# Nanobody mutants against a YerC/YecD family TrpR-related protein

The target is a YerC/YecD family TrpR-related protein from Lysobacter niastensis.

Target sequence: MKRRAQEVDAAEDPMGSLAAAFAGLRSTAQIKAFLEDLCTPAELESMTDRWRVVPLLAEGVPYREIHERTAVSVTTIGRVARTLERGAGGYAAAMARHTKRSR

Starting nanobody, numbered sequentially rather than by an antibody scheme: QVQLQESGGGLVQPGGSLRLSCAASGTISPINFGGWYRQAPGKERELVASILSNGRTYYAESVEGRFTISRDNVKNTLYLQMNSLKPEDTAMYYCRDIVRDSWGQGTQVTVSS

Computed backbone of the complex, before any changes:
């Protein structure tokens, strides 16, 4: 068990510091509140649009059908697809996560 | 109804290799996003490796460089090549179709001298 909060110096690694704040939260409700404080409504809409598209792309749903089902633009769908292919792997990791015993 | 069946587990000495297979049946659709997970006694099930339909792979840090996930769409089969096995790799290994959220029954891998 190595759950020790490691403070990341925001001046040296601002992205790492923000990621550490997310990693320190314990529940969906806390993460949702943090996102609501951190982001504008437009930023949240953009981020939730991208996330919604991710599992549909992984399923192999054609872009046009994704657009019809989500109203997310084909340009955005294409960006998400490129990120799945060549990005940091964060989307795949989030999808593959095995949820805890709680339902 | 997708049915997943793992095979290829067994007892192996440290430093040895095993190849796990996961055959999908009950559908002709491929496993679009497949993963291998493992669960050691007293621990939570953890992701070991995954592969997207476009071939992009992910590995847990503890297995990177030693394990290789691959897929054969013709046979609708997911593979895990496990090299340089260590005692801490001992676990029940499960195949998952991540999109369908379907799991196999598991195959035991035991690494012991």
């Amino acid at each position: 068990m190595k759950r020790r909060a490691q403070e990341v110096d925001a001046a040296e690694d601002p992205m790492g510091s923000l990621a550490a704040a997310f990693a320190g939260l314990r529940s969906t409700a806390q993460i949702k509140a943090f996102l609501e404080d951190l982001c504008t409504p437009a930023e949240l809409e953009s981020m939730t649009d991208r996330w919604r598209v991710v599992p549909l792309l992984a399923e192999g749903v054609p872009y046009r059908e994704i657009h019809e089902r989500t109203a997310v633009s084909v340009t955005t769908i294409g960006r998400v697809a490129r990120t799945l292919e060549r990005g940091a792997g964060g989307y795949a990791a989030a999808m593959a996560r095995h949820t805890k015993r709680s339902r | 109804q997708v049915q997943l069946q793992e095979s290829g587990g067994g007892l192996v000495q440290p430093g040895g290799s095993l190849r796990l297979s996961c055959a999908a049946s009950g559908t002709i659709s491929p496993i679009n996003f497949g993963g291998w997970y493992r669960q050691a006694p007293g621990k939570e099930r953890e992701l070991v490796a995954s592969i997207l339909s476009n071939g992009r792979t992910y590995y847990a840090e503890s297995v990177e460089g030693r394990f290789t996930i691959s897929r054969d769409n013709v046979k609708n089969t997911l593979y895990l090549q496990m090299n340089s096995l260590k005692p801490e790799d001992t676990a029940m290994y499960y195949c998952r179709d991540i999109v369908r959220d379907s799991w196999g029954q598991g195959t035991q891998v035991t690494v012991s001298s």

All structures and binding effects here are computed estimates, untested by experiment.

## 1. I98P

Judged against the starting design, our first parent, the I98P mutant's predicted hold on the target is looser. Binder I98, in CDR3, rests against target A96, while the proline mutant cannot be placed reliably. Proline shortens the hydrophobic reach and restricts the backbone, and either could unsettle this contact.

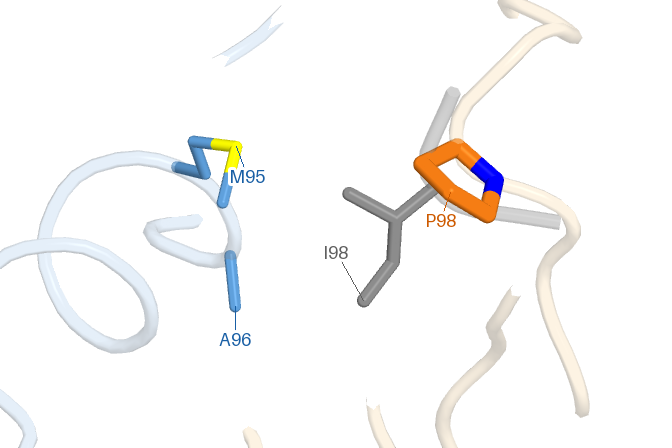
I98P overlaid on the parent's pose near target M95 and A96, with the old side chain gray, the new one orange and target residues blue. The close-ups each come from a single predicted structure, whose polar contacts are dashed; the description keeps to bonds found in a majority of the models.

## 2. N32Y

Modeled binding after N32Y moves downward relative to the parent. In CDR1, N32 hydrogen-bonds to the backbone of target E59. The mutant's position is uncertain, but tyrosine probably holds its polar group too far out to replace the short amide.

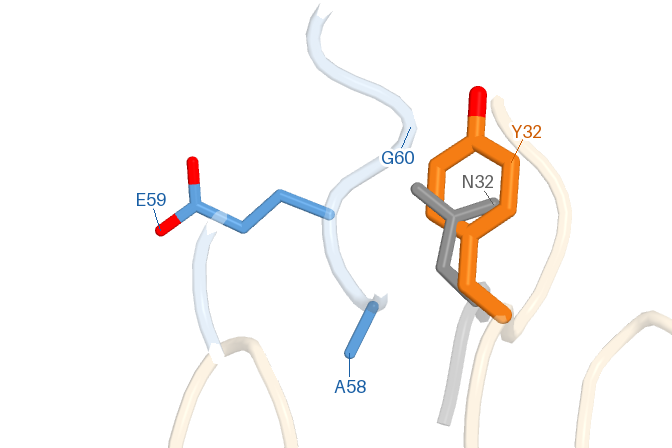
N32Y beside target A58, E59 and G60.

## 3. R56V

Adding R56V to the binder is expected to weaken binding. R56, in CDR2, hydrogen-bonds to the backbone of target L84, E85 and G87, where a helix gives way to a loop. No dependable arrangement emerges with valine, whose side chain cannot donate hydrogen bonds.

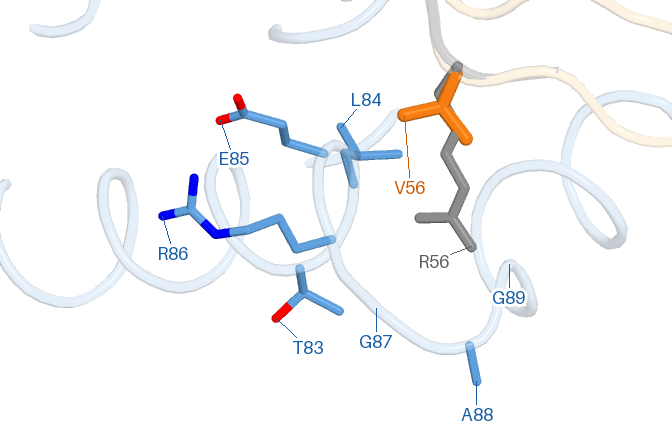
R56V overlaid on the parent's pose near target L84, E85 and G87.

## 4. F33W

Against the parent, F33W likely loses on predicted binding. The CDR1 phenylalanine lies against A92 and M95 on a target helix. Tryptophan leaves the docking unresolved, perhaps because its larger ring system overfills the space.

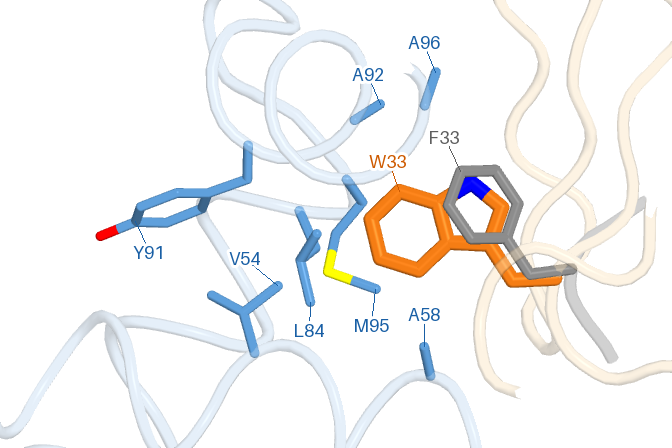
F33W near target A92 and M95.

## 5. R96I

The R96I mutant's modeled grip is looser than the parent's. Binder R96, in CDR3, hydrogen-bonds to the backbone of target A96, at the end of a helix. The isoleucine mutant has no trustworthy placement, and losing the side-chain donor is a plausible cause.

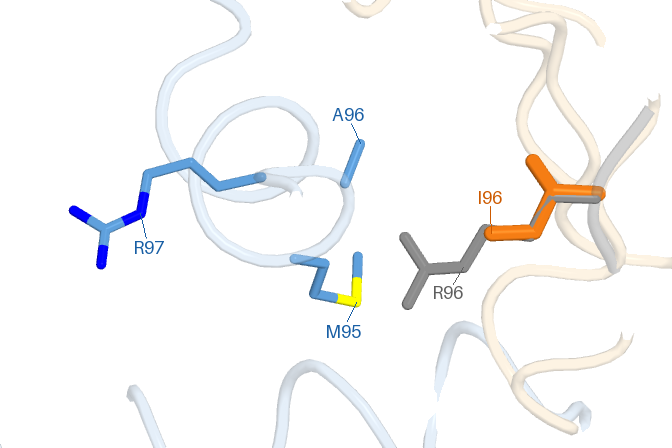
R96I overlaid on the parent's pose near target M95, A96 and R97.

## 6. R96K

With R96K, predicted binding drops below the parent's. Lysine keeps the positive charge, yet the model cannot settle on a complex. The bond to the target A96 backbone may need the reach and flat, hydrogen-bonding guanidinium group of arginine.

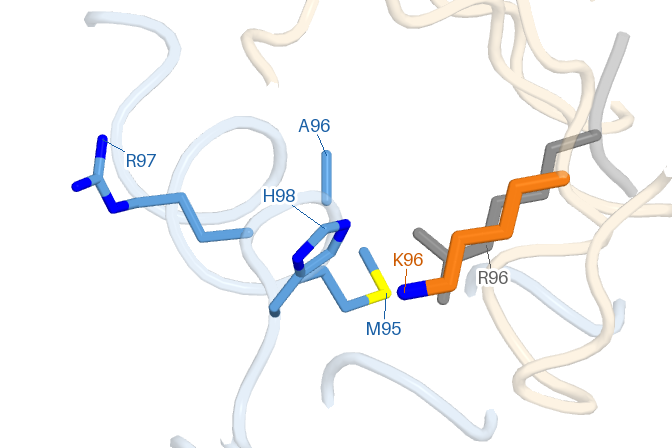
R96K near target A96, R97 and H98.

## 7. S53R

Adding S53R should make binding much tighter, according to the model. The CDR2 serine makes no consistent contact with the target, whereas arginine lies against target G60. Glycine leaves its backbone exposed, and a long, flexible side chain can plausibly drape over it. This mutant becomes the parent.

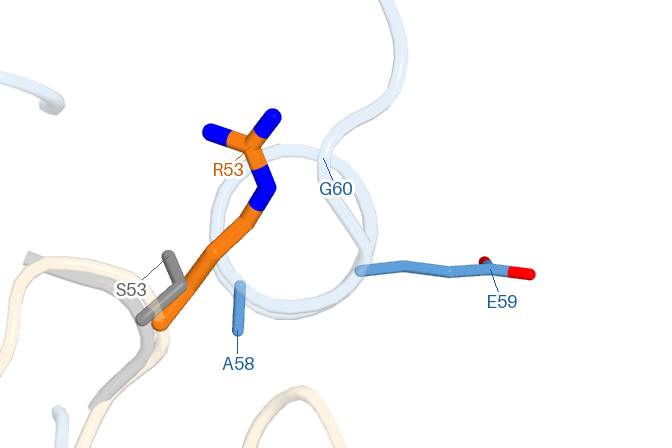
S53R beside target A58, E59 and G60.

## 8. N54L

Against the new parent, N54L likely wins on computed binding. This CDR2 asparagine only grazes target E85, while leucine sits against it. Glutamate has nonpolar methylene groups behind its charged tip, which may give leucine a surface to cover. The parent now carries S53R/N54L.

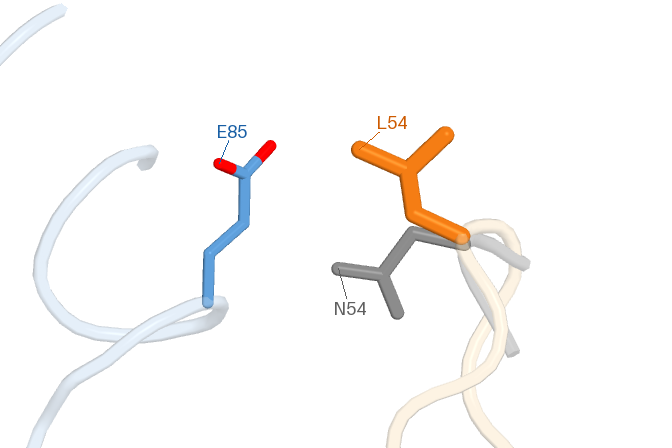
N54L next to target E85.

## 9. R96F

Judged against the parent, the R96F mutant's predicted hold is far looser. In this background, binder R96 hydrogen-bonds to the backbone of both target A96 and R97. Phenylalanine cannot do that, and its mutant is not placed convincingly. Together with the isoleucine and lysine results, this suggests that neither hydrophobic bulk nor charge alone replaces arginine.

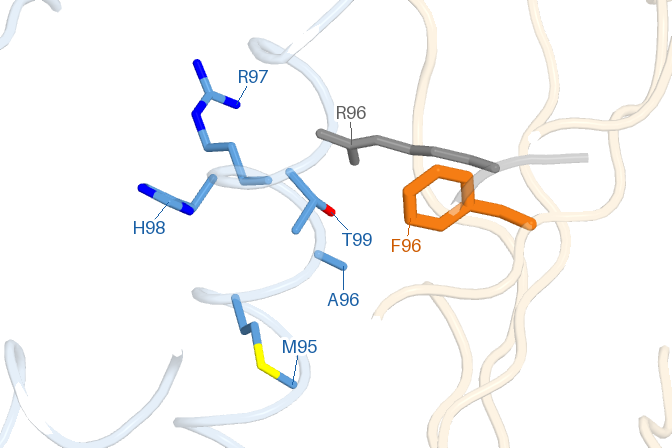
R96F near target A96, R97 and H98.

## 10. R100K

Modeled binding after R100K moves neither up nor down to any clear degree. R100, in CDR3, has no lasting target contact, while lysine forms a salt bridge with target E59. Such a pair can cost about as much in lost hydration and mobility as it returns, which may explain the tie. The parent keeps R100.

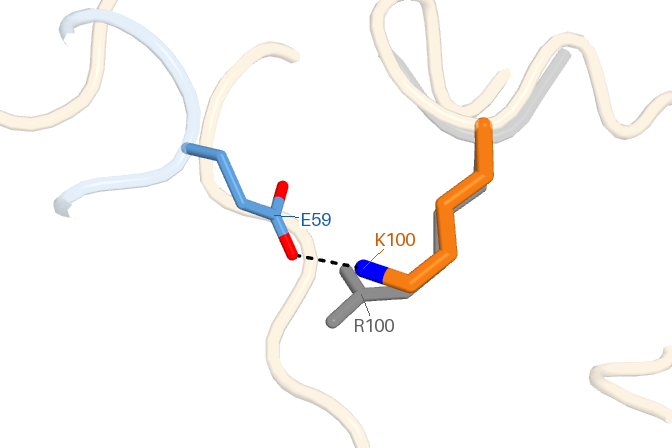
R100K next to target E59.

## 11. L52W

Adding L52W is predicted to make binding much weaker. L52, in CDR2, nestles against target L84, a natural pairing of aliphatic side chains. How the tryptophan mutant would sit is unclear, but its rigid indole may be too big for a spot that suits leucine.

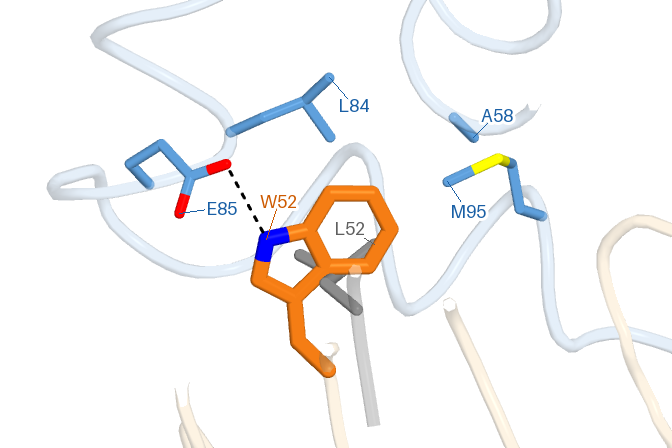
L52W near target A58, L84, E85 and M95.

## 12. R56S

Against the parent, R56S likely loses on modeled binding. Here R56 hydrogen-bonds to the backbone of target L84 and G87 and leans on E85. Serine bonds only to E85, through that residue's backbone and side chain, and framework Y37 also loses its contact with target H98. As with valine, a short side chain seems unable to span the stretch that arginine holds.

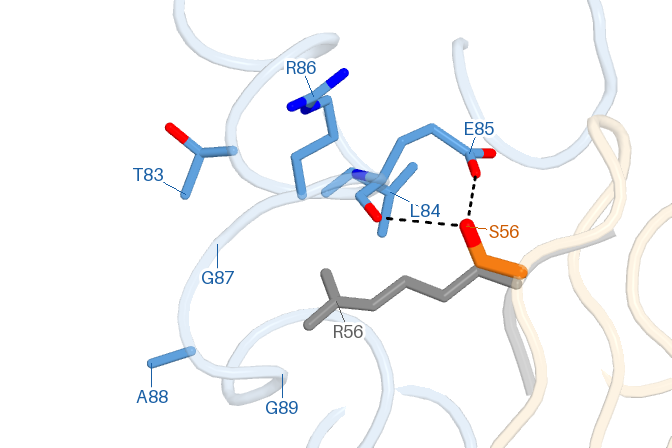
R56S near target L84, E85 and G87.

## 13. R53Y

The R53Y mutant's computed grip is far looser than the parent's. It gives up the arginine that lies against target G60, and no reliable complex results. Size alone therefore seems not to explain the gain over serine, and arginine's flexibility or charge may matter too.

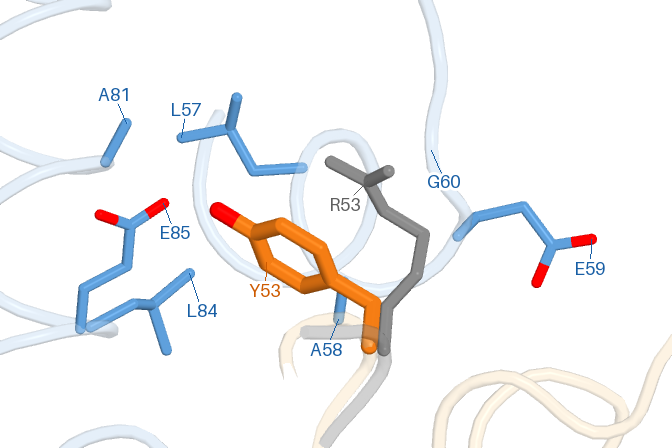
R53Y overlaid on the parent's pose near target A58, E59 and G60.

## 14. Y58F

Predicted binding after Y58F moves upward relative to the parent. Both rings at this CDR2 position rest on target G89 and A92, so the contacts don't explain the gain. Possibly, removing the hydroxyl avoids burying a polar group against these small residues. The parent becomes S53R/N54L/Y58F.

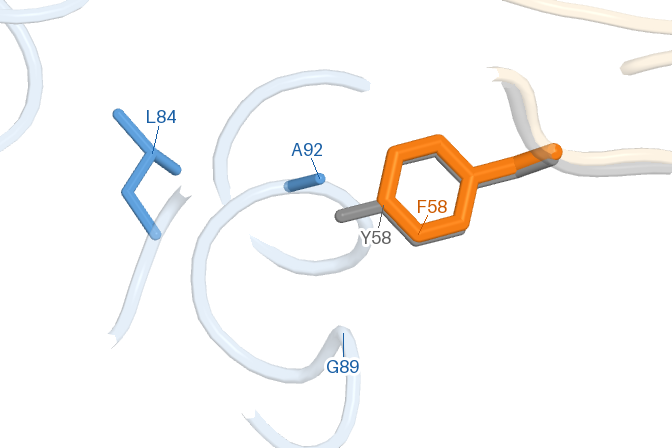
Y58F near target L84, G89 and A92.

## 15. L52E

Adding L52E should weaken binding sharply in the model. Glutamate touches target A92 instead of L84, and other contacts shift. Binder R56 no longer leans on target E85, and binder F58 leaves G89 and A92. Binder N32 gains a hydrogen bond to target E59 and V99 meets target P55, but binder D97 comes close to the like-charged E59. A carboxylate probably suits the L84 patch poorly, so with the tryptophan result, both size and hydrophobicity appear to count.

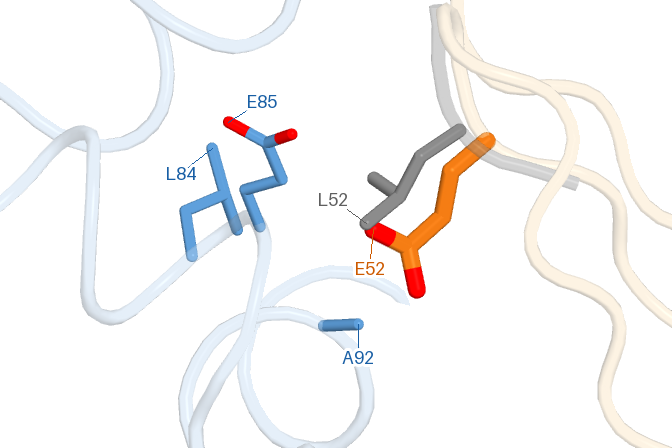
L52E near target L84, E85 and A92.

## 16. R56F

Against the parent, R56F likely loses heavily on predicted binding. Phenylalanine offers bulk but no side-chain donor for the backbone of target L84 and G87, and the mutant's placement is doubtful. The valine, serine and phenylalanine results together suggest a need for both length and hydrogen bonding.

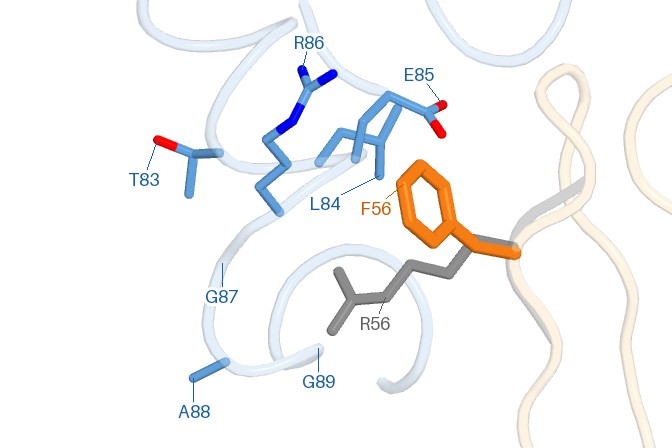
R56F overlaid on the parent's pose near target L84, E85 and G87.

## What this target wants from a binder

The best design is S53R/N54L/Y58F, with a confidently modeled interface and predicted binding far above that of the starting nanobody.

Final sequence: QVQLQESGGGLVQPGGSLRLSCAASGTISPINFGGWYRQAPGKERELVASILRLGRTFYAESVEGRFTISRDNVKNTLYLQMNSLKPEDTAMYYCRDIVRDSWGQGTQVTVSS

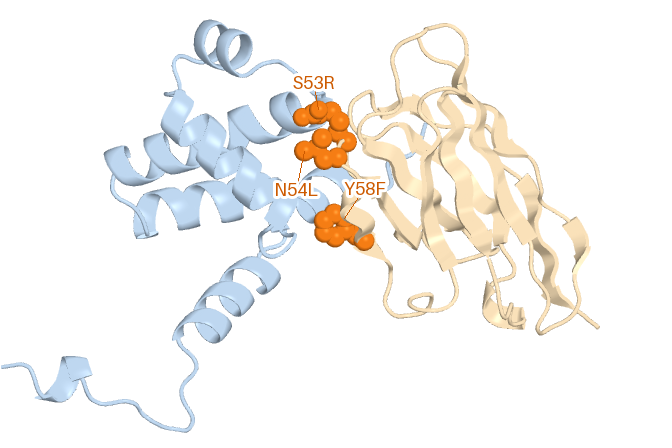
The final complex, with the target pale blue, the binder pale orange and the S53R, N54L and Y58F side chains as orange spheres.

The predictions favor polar side chains that reach the target's backbone: binder R56 for target L84 and G87, binder R96 for target A96, and binder N32 for target E59. Every replacement tried at these positions lowers modeled binding, even the conservative R96K.

They also favor moderately sized hydrophobic side chains, with binder L52 on target L84, F33 on A92 and M95, and I98 on M95 and A96. Binder V99 adds contact with target A58 and E59. In the framework, Y37 and L47 meet target A96, while Y37, R45 and W103 meet H98, although none of these binder positions is varied here.

All the predicted gains come from CDR2: a long, flexible arginine at 53 over target G60, a leucine at 54 against E85, and a ring without a hydroxyl at 58 on G89 and A92. Of these, S53R gives the largest step.

The models argue against tryptophan at binder positions 33 and 52, tyrosine at 32 and 53, glutamate at 52 and proline at 98. They also caution against judging a replacement by its new bonds alone, since the R100K salt bridge brings no clear predicted benefit.